# Fitting a nanobody to an acyl carrier protein

The surface that this nanobody covered on its target, an acyl carrier protein from Enterobacterales, had two characters. A helix presented a greasy patch of methionine, tyrosine and leucine, while the neighboring loop mixed acidic side chains with valine and proline.

Target sequence: MYLSSLAHRVMLIAAEHNVQAGQVLPERAFDLFLTEEGAGDALMELYLDGLLEEVPHEVDILTKKGFEYIQRHCAVLEV

Starting nanobody: QVQLQESGGGLVQPGGSLRLSCAASGFPIDDYMTSWVRQAPGEGREWVSTIRSGNGRTYYADSVKGRFTIARDNVKNTLYLLMDSLKSDDTAVYYCARPRGRDDGGFYWGQGTQVTVSS

Modelled complex:
Amino acid sequence: MYLSSLAHRVMLIAAEHNVQAGQVLPERAFDLFLTEEGAGDALMELYLDGLLEEVPHEVDILTKKGFEYIQRHCAVLEV
Amino acid sequence: QVQLQESGGGLVQPGGSLRLSCAASGFPIDDYMTSWVRQAPGEGREWVSTIRSGNGRTYYADSVKGRFTIARDNVKNTLYLLMDSLKSDDTAVYYCARPRGRDDGGFYWGQGTQVTVSS
């Protein structure tokens, strides 16, 4: 799966905060991201591709597909 | 049954104003984020603005900041786009959109309303 650079950065934020499938993205970091140029297009891309979802009163839930993306493309190198 | 229906488009001169409406049915308008997306002839869809379900924070594309305002009315179950200082570059079909929900990916879309800015 291919994402735009900005959408990929969102997934990196999720990975850095150890977000698991079914958990919401960290509100503060994601809200700050959403003020950046092009963030809305990235948000739409993530929801359109099924990496994020929402239910009433709970936004930016990492899906199983989103978690798989993180595992394949956002692995943290062991030092 | 989730449905979105846009209205309020029309022909306006540069510098003019319009208010678009998106009547939502099948869900409370404040339960999901809702967005305005536009498409000019021969071009792809361009995101315009989003209002979030939870905190109700609003976000705008740089091309419309300071000129457009997204809002919602929970009593009327309607999303709005207030457009000021319209330019010819704003000519497009305007769609409202809502995420489809759990395990689905993608969006519900309205049918669109045409905005034409021409002198």
């Amino acid at each position: 799966m291919y994402l735009s650079s900005l959408a990929h950065r969102v997934m990196l934020i999720a990975a850095e905060h150890n977000v698991q499938a079914g958990q919401v993205l960290p509100e503060r970091a994601f809200d700050l991201f959403l003020t950046e140029e092009g963030a809305g297009d990235a948000l739409m891309e993530l929801y359109l591709d099924g990496l994020l979802e929402e239910v009433p009163h709970e936004v930016d839930i990492l899906t199983k597909k989103g978690f798989e993306y993180i595992q394949r493309h956002c692995a943290v190198l062991e030092v | 049954q989730v449905q979105l229906q846009e209205s309020g488009g029309g022909l306006v001169q540069p510098g003019g104003s319009l208010r678009l409406s998106c009547a939502a049915s099948g869900f409370p308008i404040d339960d999901y984020m809702t967005s305005w997306v536009r498409q000019a002839p021969g071009e792809g869809r361009e995101w315009v603005s989003t209002i979030r379900s939870g905190n109700g924070r609003t976000y705008y594309a740089d091309s419309v900041k300071g000129r457009f305002t997204i809002a919602r009315d929970n009593v009327k179950n309607t999303l709005y786009l207030l457009m000021d200082s319209l330019k010819s570059d704003d000519t497009a079909v305007y769609y409202c959109a809502r995420p489809r929900g759990r395990d689905d990916g993608g969006f519900y879309w309205g049918q669109g309303t045409q905005v034409t800015v021409s002198s």

The nanobody met this surface with its binding loops, CDR1, CDR2 and CDR3, and part of its framework. In each trial, a script made changes to the template, meaning the best design so far. All structures and outcomes here were computed from models of the interface, and none was measured.

## CDR2 and CDR3 across the helix and acidic loop

The first trial combined Thr50→His and Ser53→Gly in CDR2. The threonine had no steady contact, while the serine hydrogen-bonded to target Glu54. Predicted affinity was lower, and the template stayed as it was.

The histidine settled against target Gly40 and Met44, but the glycine made no lasting contact. Binder Tyr59 also left target Leu34, and binder Gly106 lost its backbone hydrogen bonds to target Tyr47 and Leu48. Together, these losses may have outweighed the new packing.

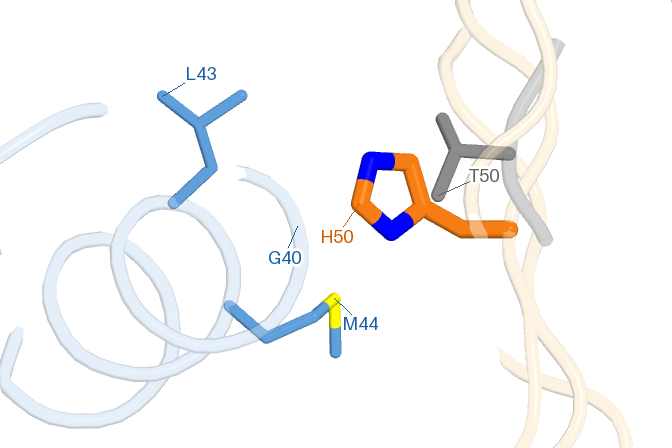
Thr50→His, with the old side chain in gray, the new one in orange, and target Gly40, Leu43 and Met44 in blue. Only one of the repeated predictions is pictured each time, with dashes for its possible hydrogen bonds; a bond that most other predictions lack is treated as absent in the text.

Next came Asp103→Glu and Phe107→Tyr in CDR3. The aspartate made a backbone hydrogen bond to target Glu53, despite their like charges, and the phenylalanine lay on target Met44, Tyr47 and Leu48. The pair left predicted binding about the same and was not kept. The tyrosine preserved the ring's packing and hydrogen-bonded to the Met44 backbone, while the glutamate reached target Thr63. Binder Arg102 slipped off target Glu53 and Val55, possibly offsetting those additions.

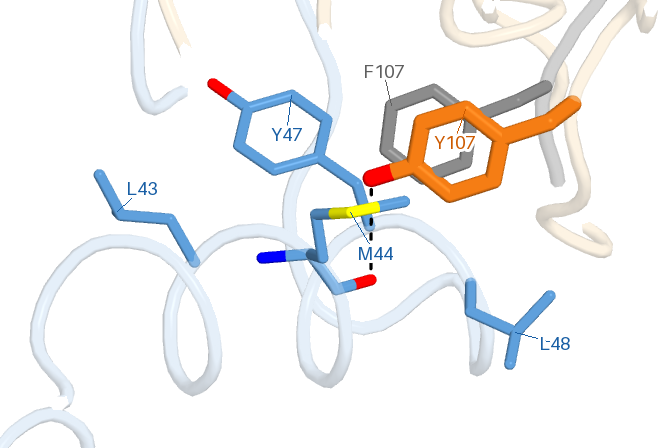
Phe107→Tyr beside target Leu43, Met44, Tyr47 and Leu48.

Ser53→Val and Tyr59→Thr replaced the binder's hydrogen-bond partner for target Glu54 and the ring resting on target Leu34. These changes were expected to reduce affinity. The model could not place the nanobody reliably, so there were no new contacts to interpret.

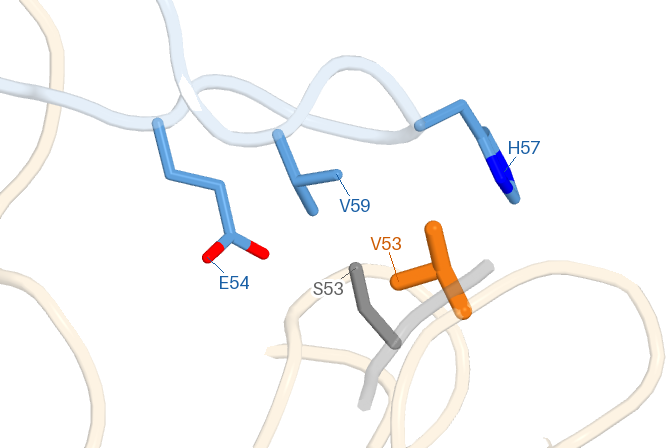
Ser53→Val with target Glu54, His57 and Val59.

Asp103→Glu was then tried alone, lengthening the acidic side chain beside target Glu53. Predicted affinity hardly moved, and the template kept its aspartate. The glutamate held the backbone hydrogen bond and touched target Thr63, but binder Arg102 again lost its packing, suggesting an even trade.

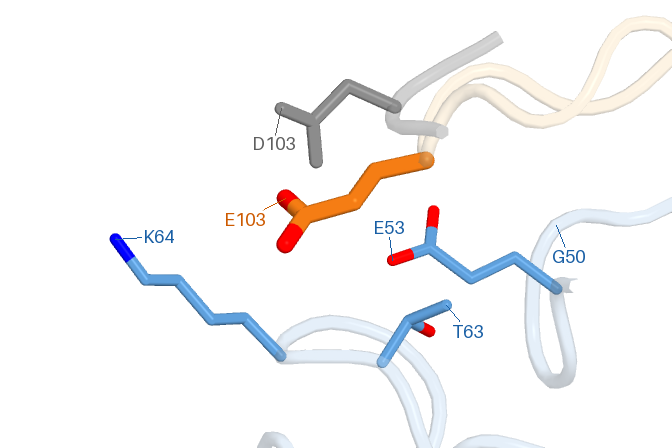
Asp103→Glu among target Gly50, Glu53, Thr63 and Lys64.

## Around the target's hydrophobic patch

Asp31→Ile and Pro99→Ile altered binder residues that leaned on target Pro56 and Tyr47, respectively. The combination was predicted to diminish binding. The isoleucines kept those contacts, and Ile99 also reached target Glu54, but backbone hydrogen bonds from binder Asp103 to target Glu53 and binder Gly106 to target Tyr47 disappeared. Proline restricts the backbone, so its removal may have unsettled CDR3.

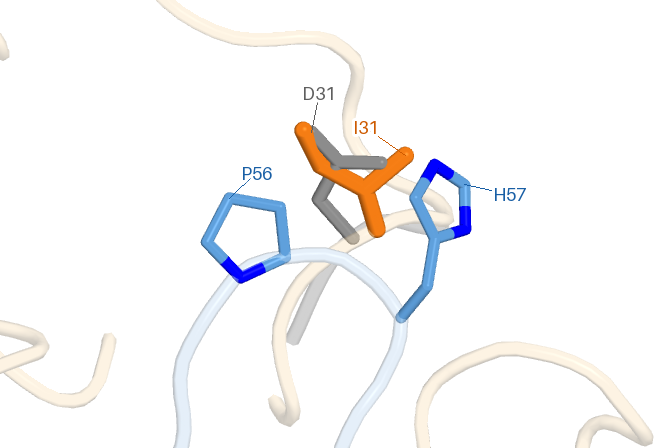
Asp31→Ile next to target Pro56 and His57.

Another trial paired Pro99→Ile with Gly105→Trp. The proline sat against target Tyr47, while the glycine only grazed target Tyr47, Leu48 and Gly50. Computed affinity fell. The tryptophan spread over target Leu48, Asp49 and Gly50, and the isoleucine met Tyr47 and Glu54, yet binder Gly106 lost its backbone bonds to the helix. The added bulk may have come at the expense of a close backbone fit.

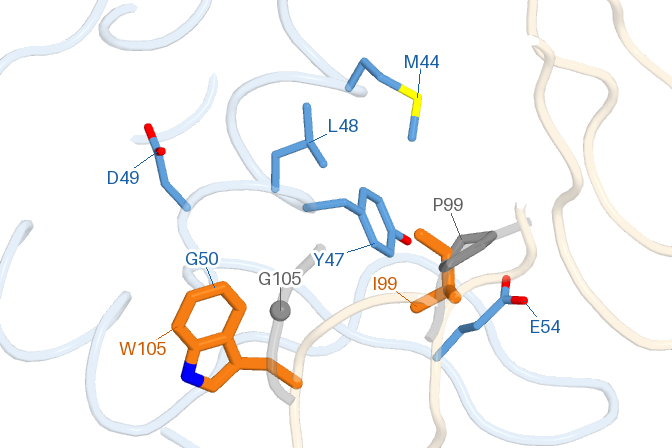
Gly105→Trp and Pro99→Ile with target Met44, Tyr47, Leu48, Asp49, Gly50 and Glu54.

Ser35→Lys and Asn55→Gly changed a serine touching target Met44 and an asparagine at the fringe of target Glu27. Predicted affinity was far lower, and no trustworthy arrangement of the complex emerged. One plausible cause was the difficulty of fitting a long, charged lysine against a greasy methionine.

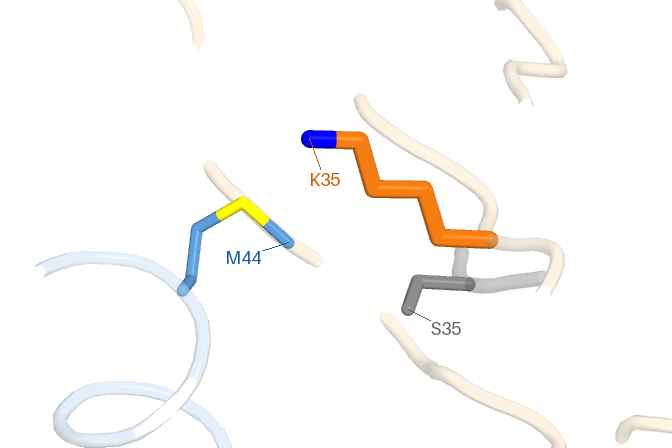
Ser35→Lys beside target Met44.

Phe107→Leu put a smaller hydrophobic side chain where the ring had covered target Met44, Tyr47 and Leu48. Binding was predicted to stay much the same, so the phenylalanine remained. The leucine missed Tyr47 but still reached Met44 and Leu48, which suggested that greasy coverage mattered more here than aromaticity.

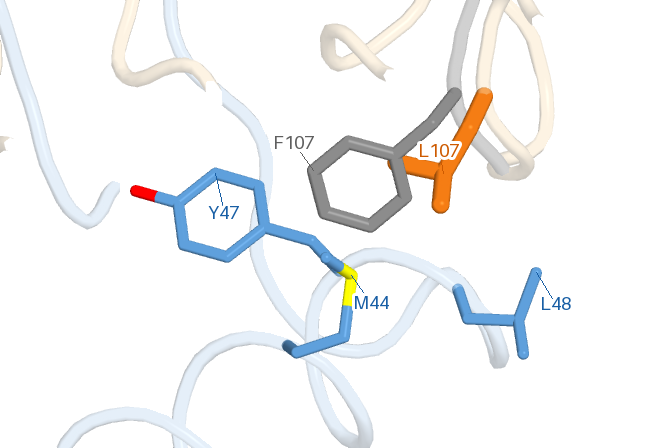
Phe107→Leu with target Met44, Tyr47 and Leu48.

## The edges of the binding loops

Asn55→Gly, on its own, removed the side chain that brushed target Glu27. Expected affinity was essentially unchanged, and the template was retained. The glycine had no steady partner, and binder Ser53 lost its hydrogen bond to target Glu54 at little apparent cost. This pointed to Lys35 as the likely source of the earlier large drop.

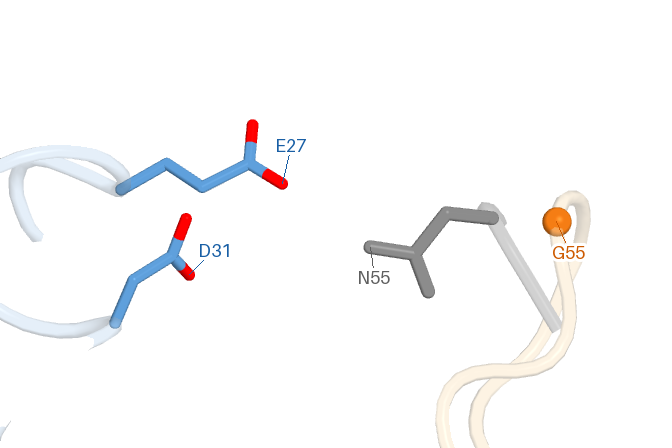
Asn55→Gly near target Glu27 and Asp31.

In the binder's CDR1, Asp31→Glu extended a residue resting on target Pro56. The change made no appreciable difference to predicted binding and was set aside. The glutamate offered the same charge and the same contact, probably leaving the target little to distinguish.

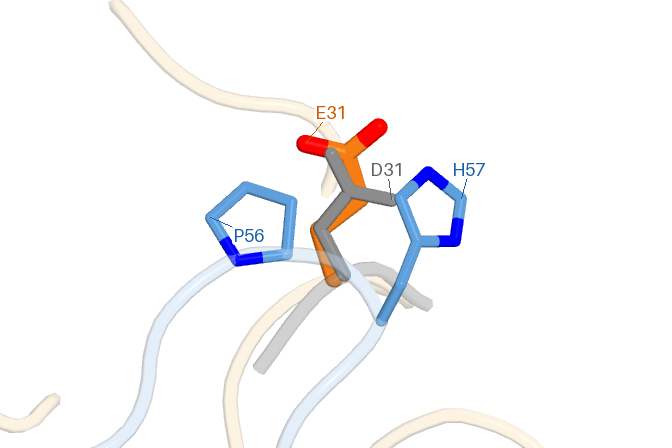
Asp31→Glu beside target Pro56 and His57.

Tyr59→Ala and Gly101→Ala replaced the ring on target Leu34 and a glycine skimming target Glu53 and Glu54. Modelled affinity dropped. Binder Ala59 made no steady contact, Ala101 only brushed target Glu54, and binder Asp103 lost its backbone bond to target Glu53. Uncovering the leucine may have contributed, although the trial did not separate the changes.

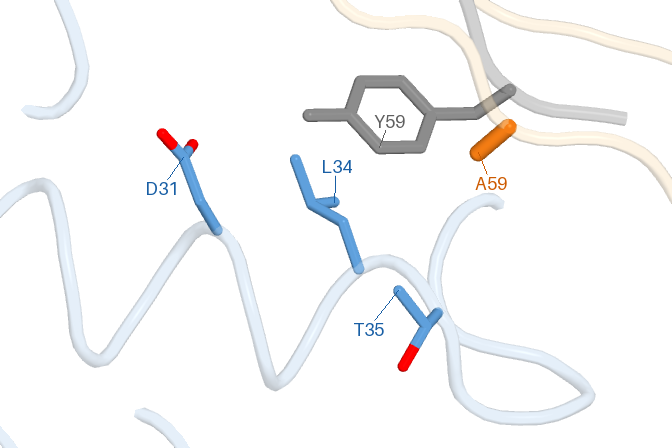
Tyr59→Ala with target Asp31, Leu34 and Thr35.

## CDR1 along the acidic loop

Tyr32→Arg exchanged a ring lying against target Glu54 and Pro56 for a flexible, positive side chain. It was predicted to diminish binding. The arginine kept only the Pro56 contact, and the nanobody shifted. Binder Arg52 gained a salt bridge to target Glu54, but binder Asp31, Ser35 and Tyr59 lost their packing. The tyrosine probably helped seat the nanobody in a way that a complementary charge could not replace.

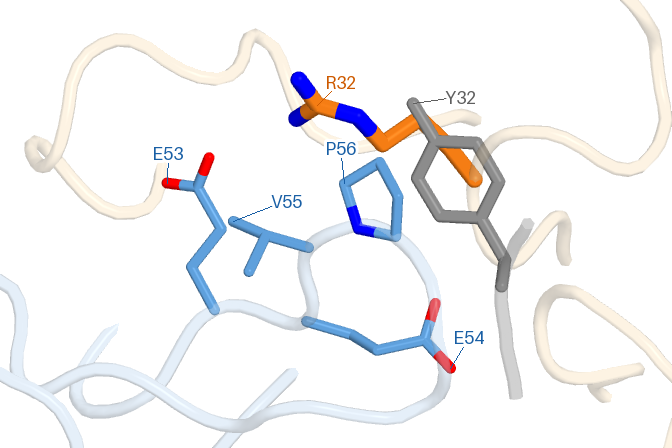
Tyr32→Arg alongside target Glu53, Glu54, Val55 and Pro56.

Met33→Asn came with Phe107→Trp. The methionine touched target Tyr47 and made a backbone hydrogen bond to target Glu54, while the phenylalanine covered the hydrophobic patch. The result was lower predicted affinity.

The asparagine added hydrogen bonds to target Glu54 and Asp60 but left Tyr47. The tryptophan bonded to the backbone of target Met44 but left Leu48. Polar groups must shed water to pair up, so the new bonds may not have repaid the lost hydrophobic packing.

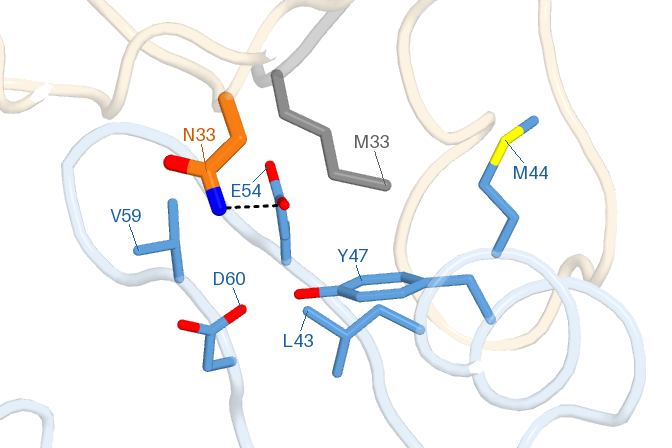
Met33→Asn among target Leu43, Met44, Tyr47, Glu54, Val59 and Asp60.

Asp31→Ser and Gly101→Lys made the binder more positive, at a residue touching target Pro56 and another grazing target Glu53 and Glu54. Together they were expected to reduce affinity. The serine stayed on Pro56, and the lysine met target Val55 without forming a salt bridge. Binder Arg102 lost its packing and Asp103 its backbone bond, suggesting that the lysine displaced its neighbors.

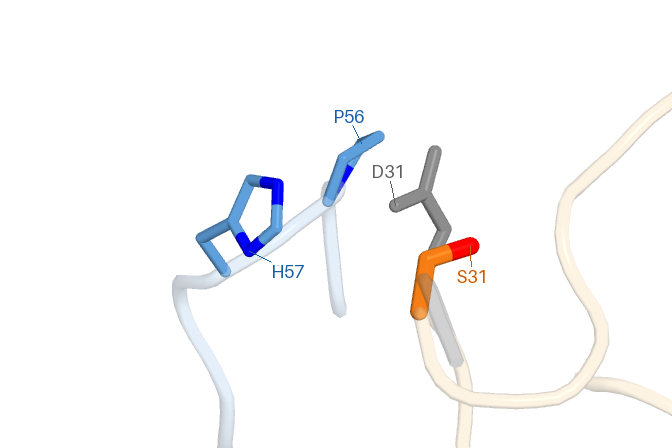
Asp31→Ser next to target Pro56 and His57.

## CDR2 between the loop and the helix

Gly54→Asn added a side chain at a binder position with no steady target contact. This change was predicted to boost binding, and it entered the template. The asparagine nestled against target Val59 with no contacts lost elsewhere, so it probably filled unused space at the interface.

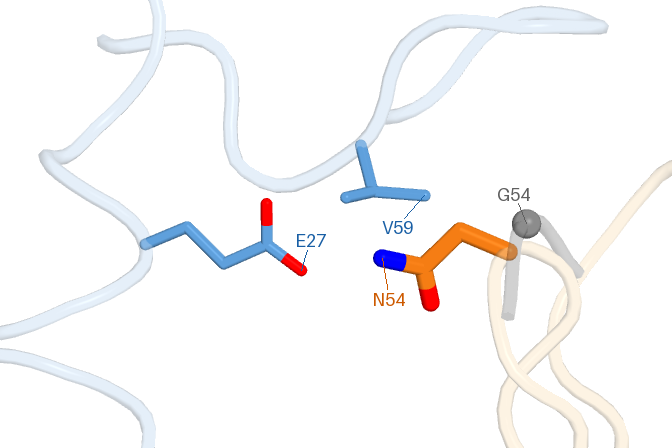
Gly54→Asn with target Glu27 and Val59.

On the template carrying Asn54, Thr50→His was combined with Phe107→Tyr. The threonine lacked a steady partner, and the phenylalanine lay across target Met44, Tyr47 and Leu48. Predicted affinity was higher, and both changes were kept.

The tyrosine preserved that packing, while the histidine only brushed target Leu43. Binder Val37 met target Met44 as binder Ser35 left it, and binder Asp31 gained hydrogen bonds to target His57, although binder Gly106 lost its bond to target Leu48. A subtle reseating may explain the gain. Neither change was tested alone, so neither could be given the credit.

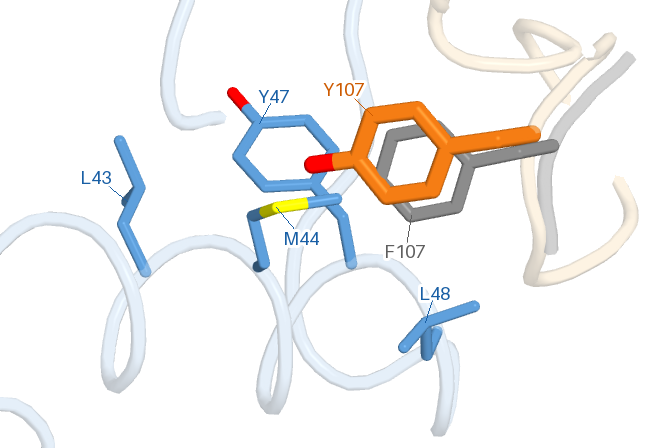
Phe107→Tyr against target Leu43, Met44, Tyr47 and Leu48.

## The whole interface

The best design carried Thr50→His, Gly54→Asn and Phe107→Tyr. Its predicted affinity was far higher than that of the starting nanobody, with moderate confidence in the modelled interface.

Final nanobody: QVQLQESGGGLVQPGGSLRLSCAASGFPIDDYMTSWVRQAPGEGREWVSHIRSNNGRTYYADSVKGRFTIARDNVKNTLYLLMDSLKSDDTAVYYCARPRGRDDGGYYWGQGTQVTVSS

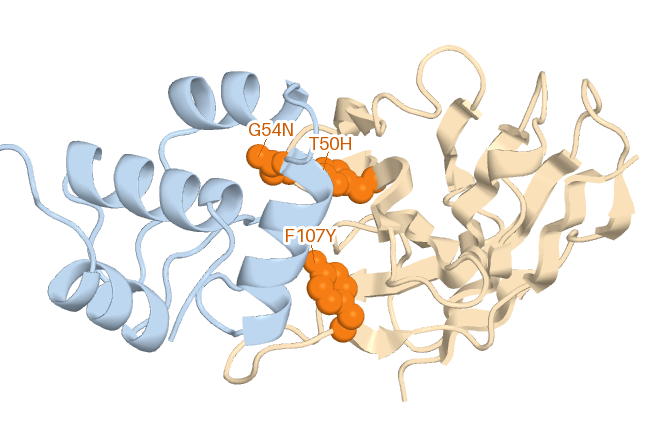
The final complex, with the target in pale blue, the binder in pale orange and the changed side chains as orange spheres.

The predictions favored hydrophobic cover over target Met44, Tyr47 and Leu48, supplied by binder Met33, Val37, Trp47, Pro99, Tyr107 and Trp109. Binder position 107 accepted phenylalanine or leucine, while tyrosine paired with His50 did best. Along the target's acidic loop, the favored design kept binder Tyr32 on target Pro56 and placed binder Asn54 on target Val59. Salt bridges ran from binder Arg52, Arg57 and Arg102 to target Asp60, Asp31 and Glu53, respectively. Binder positions 31 and 103 tolerated either acidic residue.

The predictions disfavored lysine at binder position 35 and arginine at 32. With less certainty, because the changes came in pairs, they also argued against replacing binder Met33, Ser53, Tyr59 or Pro99, or enlarging Gly101 or Gly105. Extra positive charge was not rewarded simply because the target was acidic. What fared best in the models were modest additions that kept the hydrophobic patch covered and CDR3 in place.